Mutating a minibinder against a Bacteroidales protein

The target is a bacterial bifunctional deaminase-reductase C-terminal domain-containing protein from Bacteroidales.

Target sequence: MTAMAKVRLLAVLTMDGCPAETTGLSGRWLGSDQYGIGALKEAATCVLTEDTSLTLLSNRTEQTDDSLNYLIEATEKTAGIINGMIRMRLVDEIILYMVPVIAGNGSRLFQSSLPESEWTCTESKRWKDNIIRITYGRKTPRQPVVVFKK

Starting binder, the first working design: PSLYELSKQFKSLKELMDYTYKETMKIAKKKGVSKKKAEEFFEQFRKFIEKIPDASFEEILFLFLYASNLFFN

The predicted pose of the binder on its target:
Amino acid sequence: MTAMAKVRLLAVLTMDGCPAETTGLSGRWLGSDQYGIGALKEAATCVLTEDTSLTLLSNRTEQTDDSLNYLIEATEKTAGIINGMIRMRLVDEIILYMVPVIAGNGSRLFQSSLPESEWTCTESKRWKDNIIRITYGRKTPRQPVVVFKK
Amino acid sequence: PSLYELSKQFKSLKELMDYTYKETMKIAKKKGVSKKKAEEFFEQFRKFIEKIPDASFEEILFLFLYASNLFFN
Repeated sequence: MTAMAKVRLLAVLTMDGCPAETTGLSGRWLGSDQYGIGALKEAATCVLTEDTSLTLLSNRTEQTDDSLNYLIEATEKTAGIINGMIRMRLVDEIILYMVPVIAGNGSRLFQSSLPESEWTCTESKRWKDNIIRITYGRKTPRQPVVVFKK
Repeated sequence: PSLYELSKQFKSLKELMDYTYKETMKIAKKKGVSKKKAEEFFEQFRKFIEKIPDASFEEILFLFLYASNLFFN
């Protein structure tokens, strides 16, 4: 098996799956180091944003250094790219921070048309202020979706 | 501009799909790929997008750029 750079999704979501930044409570824990979010960003080889280079993502199959990791944070501006990445099986790990809020009328991060997939919980942690982090790894090995016949 | 910013420039799905068709033909010309092969790629892309009605314009652009890179390179 050829090792490739890993892509990790960092998502801070409400209990009903909406990015926490879209609620009135977002400033309380976004950007806080007490939950290890800063450390995750610092440890990443590259933090991808809404300006993410598709050349970087497309060239991952040519990289063999499994110590490289790319981190993308779920925001309003990255949600579309993230759903596309999940659909193309480009996300290897999902780090979910669950905040104890039901958004109600928010937009969910994960689109309903995403293919069904199963993930393995590899780590979880609960803080006293009811924040929970769950890390999921993709259960099947990464394989690119065969997109279009040449 | 970012994919997010570019996605906001389209008023409809039709306008966005027209954009991706024009970009397909530009890439095909640059790569020396026949118009027929480029149109075959685009038809497959269009059918793929029809199957994901809740995709945002940003997601469609991402999927286009990713799929075209794999197809033409």

All structures and binding outcomes here are computed predictions, not measurements.

Binder Gln44 packs against target Phe148 and hydrogen-bonds to the backbone of target Lys149. What happens to binding if we change glutamine 44 to serine?

Result: Predicted binding gets much weaker, and no reliable pose emerges. Serine is probably too short to reach either partner.

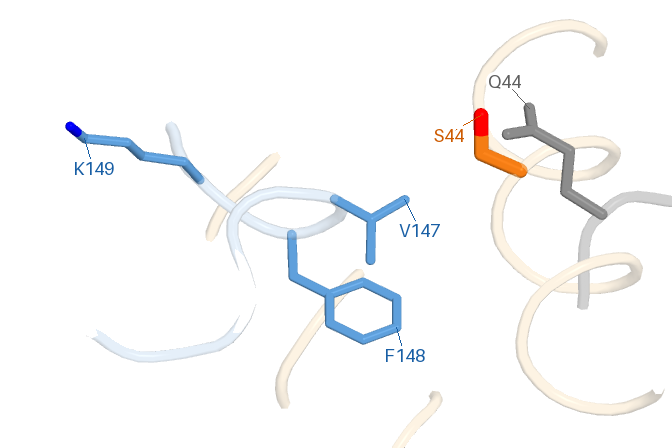
Glutamine 44 to serine near target Phe148 and Lys149, with the old side chain gray, the new one orange and target residues blue. Only one of the repeated predictions is pictured each time, with dashes for its possible hydrogen bonds; the text follows the consensus of the predictions, so the two can differ.

Binder Glu59 lies against target Gly80, Asn83 and Gly84 and forms a salt bridge with target Arg87. Is glutamate 59 to histidine worth synthesizing for tighter binding?

Result: No, it is predicted to bind far worse, with no convincing placement on the target. Mostly neutral histidine likely cannot replace the negative charge facing the arginine.

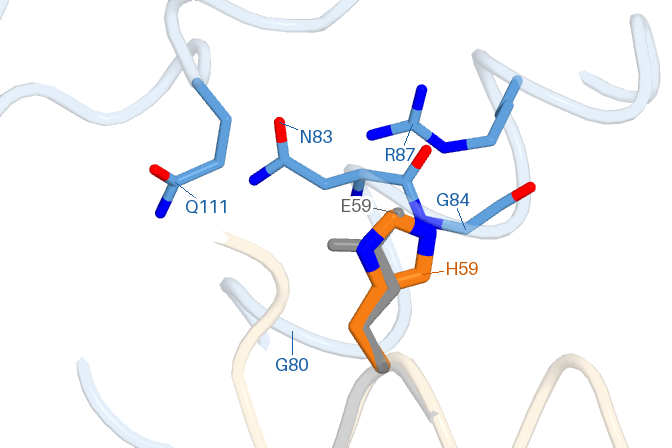
Glutamate 59 to histidine, overlaid on the earlier pose near target Gly84 and Arg87.

Binder Phe71 packs against target Lys150 and hydrogen-bonds to it through its own backbone. Does phenylalanine 71 to tyrosine cost us any binding?

Result: No, predicted binding holds about level. Tyrosine keeps both interactions, as might suit so similar a ring, and also touches target Phe148. The working design stays as it is.

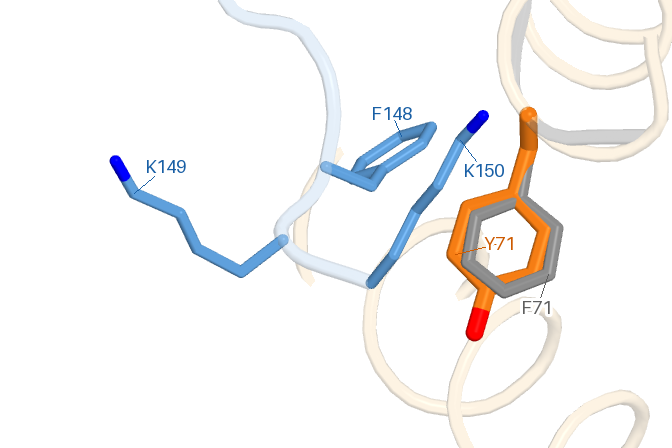
Phenylalanine 71 to tyrosine beside target Phe148 and Lys150.

Binder Tyr66 rests on target Met88 and Leu90. Would tyrosine 66 to phenylalanine bind less well than the working design?

Result: Yes, less well in the prediction. The pose shifts, putting the ring against target Val7, Leu48, Tyr70, Met85 and Leu90, while binder Ser2, Leu3 and Tyr4 lose contacts. Without its hydroxyl, the ring may favor a more hydrophobic spot at the expense of the overall fit.

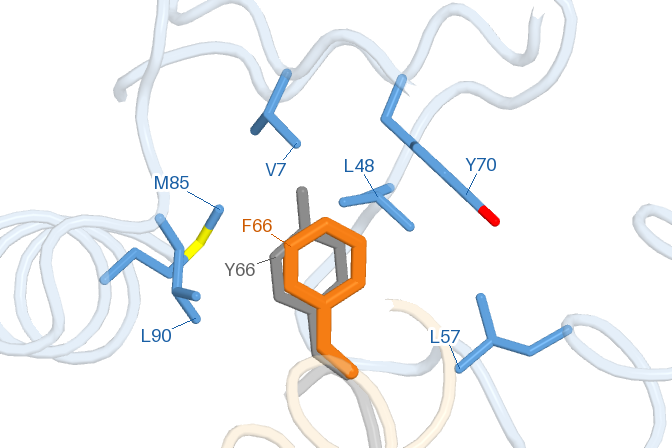
Tyrosine 66 to phenylalanine near target Tyr70, Met85 and Leu90, with the old binder overlaid on the new pose.

Binder Ser2, in the N-terminal loop, touches target Glu50 and Asp51. With serine 2 to lysine, would the complex be more or less stable?

Result: Much less stable, as modelled. Despite the acidic neighbors, lysine finds no lasting partner, and binder Asp54 loses contacts with the target loop from Gln111 to Ser113. Small size may matter more here than opposite charge.

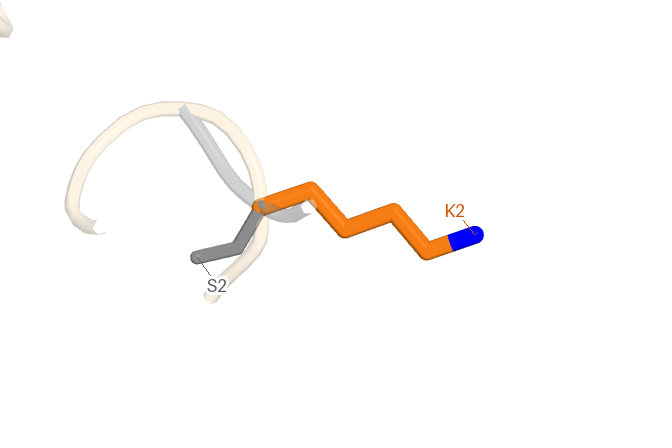
Serine 2 to lysine, with the old binder overlaid on the new pose and no target residue close enough to draw.

Binder Asp54, also in a loop, packs against target Gln111 and Ser113 and hydrogen-bonds to the backbones and side chains of target Ser112 and Ser113. What does aspartate 54 to arginine do to binding?

Result: Predicted binding falls sharply, leaving no trustworthy pose. A short carboxylate readily accepts hydrogen bonds from backbone amides and serine hydroxyls, a role that long, positive arginine presumably cannot fill.

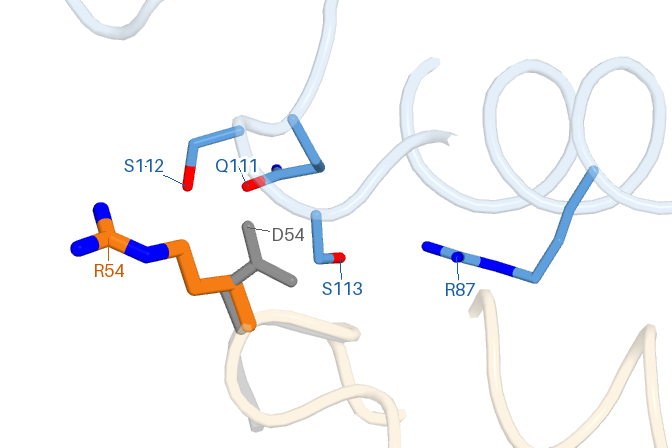
Aspartate 54 to arginine, overlaid on the earlier pose near target Gln111, Ser112 and Ser113.

Binder Glu59 still pairs with target Arg87, alongside target Gly80 and Gly84. Is glutamate 59 to tyrosine worth making?

Result: No, predicted binding is far worse, and the binder has no dependable placement. Like histidine, tyrosine likely forfeits the salt bridge and forces a rigid ring against the target helix.

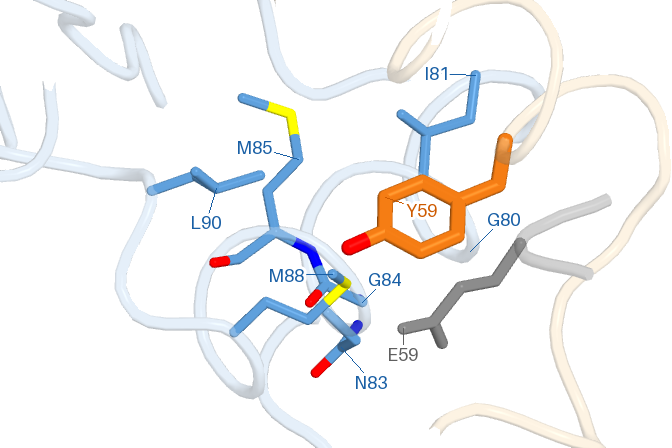
Glutamate 59 to tyrosine near target Gly80, Asn83 and Gly84.

Binder Phe62 nestles among target Leu54, Leu57, Ile81, Gly84, Met85 and Leu90. Does phenylalanine 62 to histidine cost us anything?

Result: Yes, a great deal of predicted binding is lost. The pose moves, and histidine keeps only target Ile81 from that patch while hydrogen-bonding to the backbone of target Glu50. Binder Ser2, Leu3 and Phe48 also lose contacts. A smaller, polar ring seems ill suited to this greasy surface.

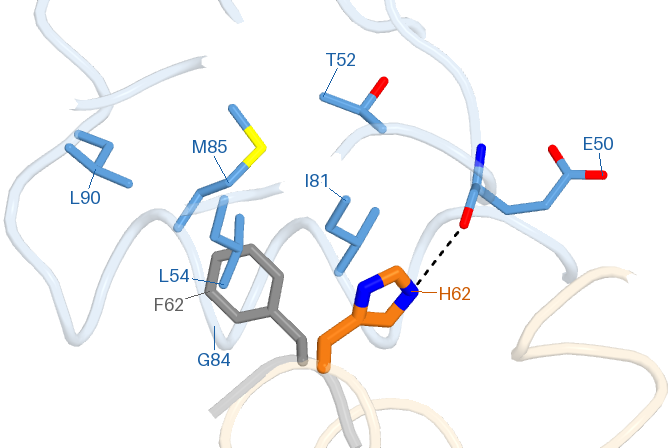
Phenylalanine 62 to histidine near target Glu50, Leu54 and Ile81.

Binder Gln44 contacts both the ring of target Phe148 and the backbone of target Lys149. Would glutamine 44 to isoleucine bind less well than the working design?

Result: Yes, far less well by prediction, and no clear pose is found. Isoleucine's side chain cannot hydrogen-bond. Together with serine, this suggests that the position needs both reach and a polar tip.

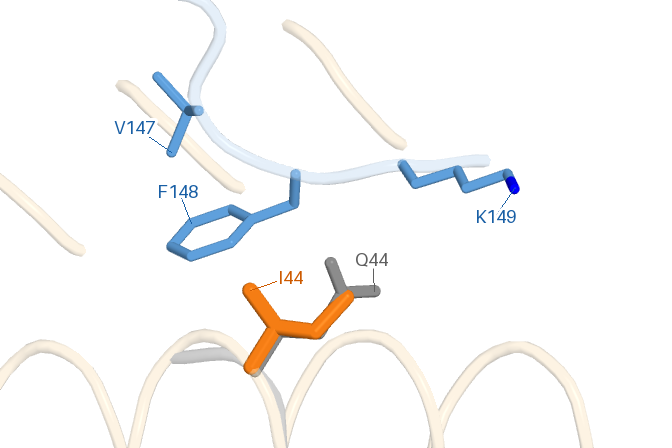
Glutamine 44 to isoleucine, overlaid on the earlier pose near target Phe148 and Lys149.

Binder Leu65, on the fourth helix, packs against target Leu54. Would leucine 65 to glutamate make the complex more or less stable?

Result: More stable in the prediction, so this becomes the working design. Glutamate only grazes target Leu54, and binder Lys37 gains packing against target Lys150. These contacts do not readily explain the gain, though a position at the rim of the interface may suit a water-loving side chain.

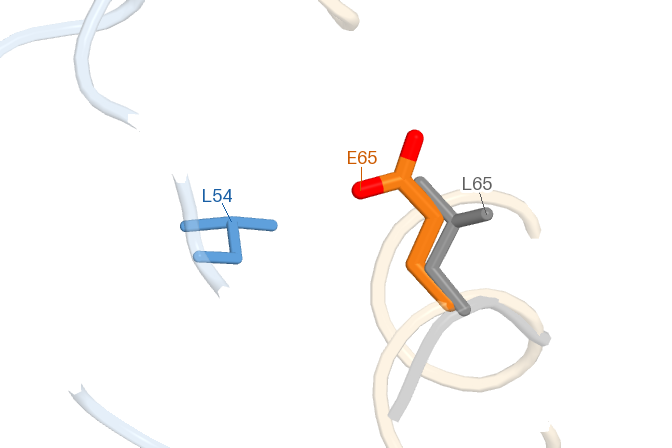
Leucine 65 to glutamate beside target Leu54.

In the new working design, binder Glu59 retains its salt bridge to target Arg87. What happens if we go with glutamate 59 to methionine?

Result: Binding is predicted to weaken. Methionine packs against target Gly80, Asn83, Gly84 and Arg87 but cannot form the salt bridge. Its flexible chain seems to fit more easily than the rings did, yet every replacement points to the value of the charge.

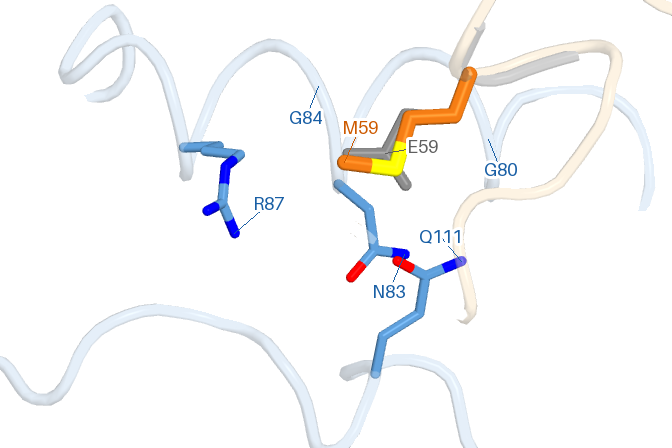
Glutamate 59 to methionine near target Gly84 and Arg87.

Binder Phe45, on the third helix, leans on target Phe148. Is phenylalanine 45 to arginine worth synthesizing?

Result: Probably not; predicted binding looks unchanged, and the mutation is not kept. Arginine packs against target Val147 instead. Binder Leu70 gains contact with target Ser58, while binder Lys37 and Gln44 lose hydrogen bonds to the target's tail. The changes may offset one another, so the Gln44 bond is apparently not essential in every setting.

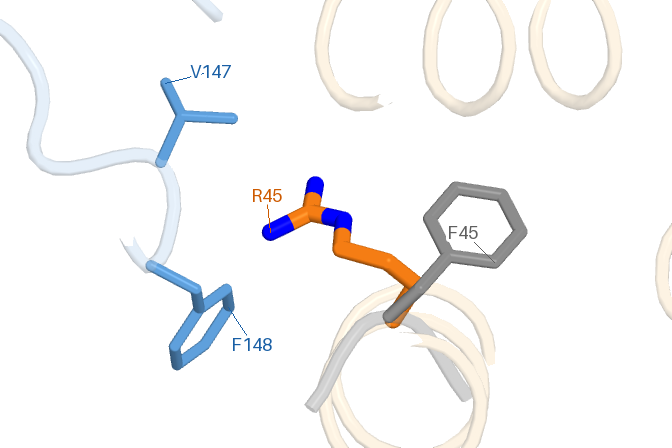
Phenylalanine 45 to arginine beside target Val147 and Phe148.

Binder Leu63 sits against target Met88. Does leucine 63 to isoleucine carry a cost in binding?

Result: Yes, predicted binding drops. Isoleucine still touches target Met88, and binder Leu70 picks up target Ser58, so the contacts leave the loss unexplained. Branching next to the backbone may suit the binder's helix less well.

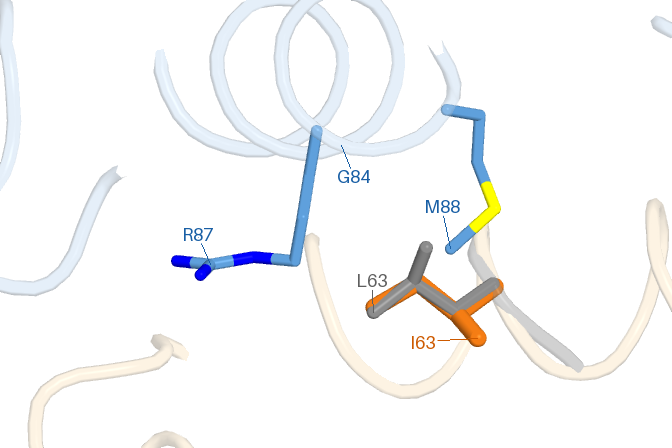
Leucine 63 to isoleucine near target Arg87 and Met88.

Binder Glu58 packs against target Gly80 and Ile81 and hydrogen-bonds to that glycine's backbone. Would glutamate 58 to tyrosine bind less well than the working design?

Result: Yes, the predicted loss is large. Tyrosine lies against target Glu50 and Ile81, giving up Gly80. Binder Asp54 gains a salt bridge to target Arg87, and binder Tyr4 trades its hydrogen bond to target Glu76 for packing on target Glu50. Binder Ser2 and Leu3 lose contacts, suggesting that the bulky ring crowds the binder's N-terminus.

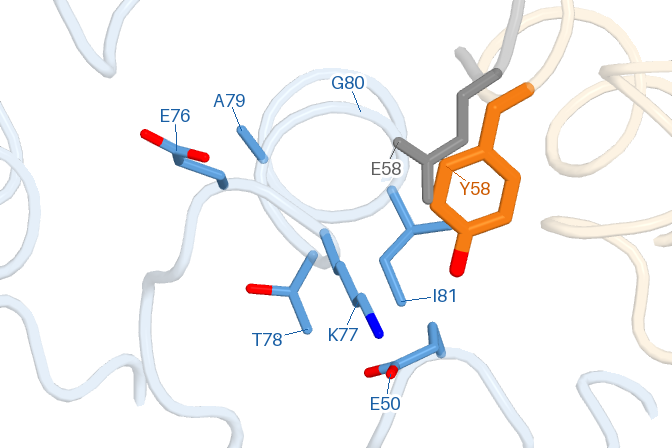
Glutamate 58 to tyrosine near target Glu50, Gly80 and Ile81.

Binder Tyr66 now touches target Ser58 as well as Met88 and Leu90. With Glu65 next to it, would tyrosine 66 to phenylalanine make the complex more or less stable?

Result: Much less stable by prediction, this time with no credible pose. Both attempts suggest that the hydroxyl helps position the ring, although no hydrogen bond from it to the target is seen.

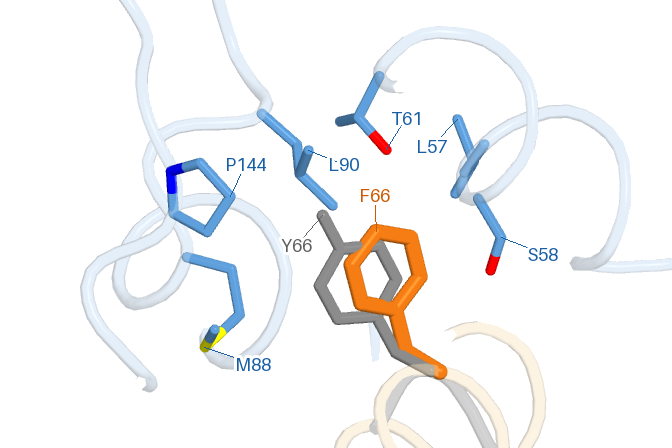
Tyrosine 66 to phenylalanine, overlaid on the earlier pose near target Ser58, Met88 and Leu90.

Binder Phe71 now only packs against target Lys150. What happens to binding with phenylalanine 71 to tyrosine in this working design?

Result: Predicted binding improves, and the mutation is kept. Tyrosine retains the packing and restores the hydrogen bond to target Lys150, while binder Lys37 and Gln44 lose packing against target Lys150 and Lys149, respectively. The bond comes from the binder's backbone, so the hydroxyl's role is unclear. The same mutation was neutral earlier, so its benefit seems to depend on Glu65.

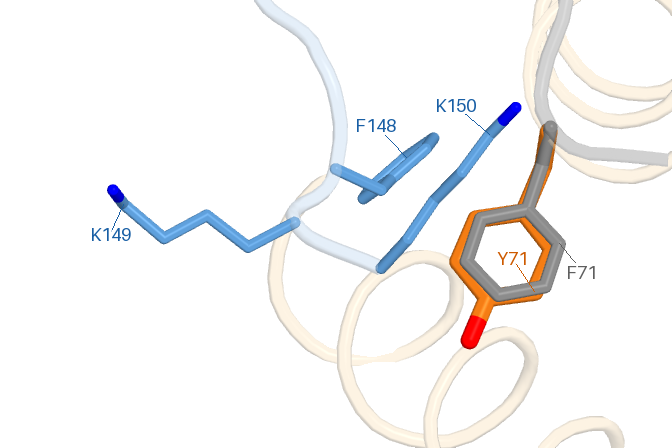
Phenylalanine 71 to tyrosine beside target Phe148, Lys149 and Lys150.

The best design carries leucine 65 to glutamate and phenylalanine 71 to tyrosine. It is predicted to bind far better than the starting binder, with a confidently modelled interface.

Final sequence: PSLYELSKQFKSLKELMDYTYKETMKIAKKKGVSKKKAEEFFEQFRKFIEKIPDASFEEILFLFEYASNLYFN

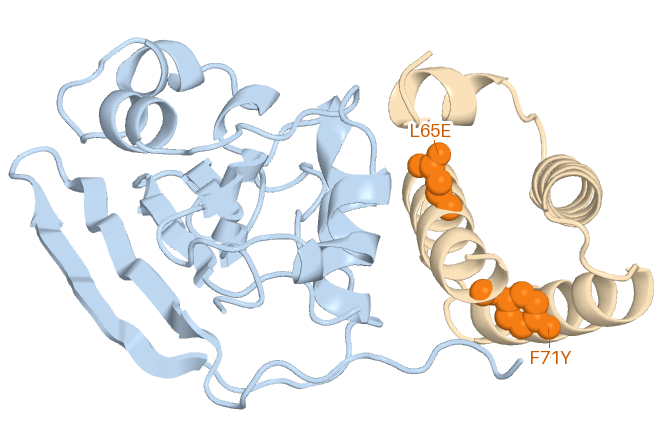
The final complex, with the target pale blue, the binder pale orange and the mutated side chains as orange spheres.

Against this target, the predictions favor a hydrophobic center held in place by well-fitted polar groups. Binder position 62 suits a large nonpolar ring on the patch around target Leu54, Ile81 and Met85. Beside it, leucine at 63 and tyrosine at 66 cover target Met88. Around that center, the binder does best with glutamate at 59 for target Arg87, aspartate at 54 for target Ser112 and Ser113, glutamate at 58 against target Gly80, and a small serine at 2.

Along the target's tail, the predictions favor glutamine at binder position 44, reaching target Phe148 and Lys149, and tyrosine at 71 once glutamate is at 65. Binder position 45 tolerates arginine as well as phenylalanine. They disfavor rings at binder positions 58 and 59, long positive side chains at 2 and 54, and a polar ring at 62. Even the modest changes of isoleucine at 63 and phenylalanine at 66 are predicted to cost binding.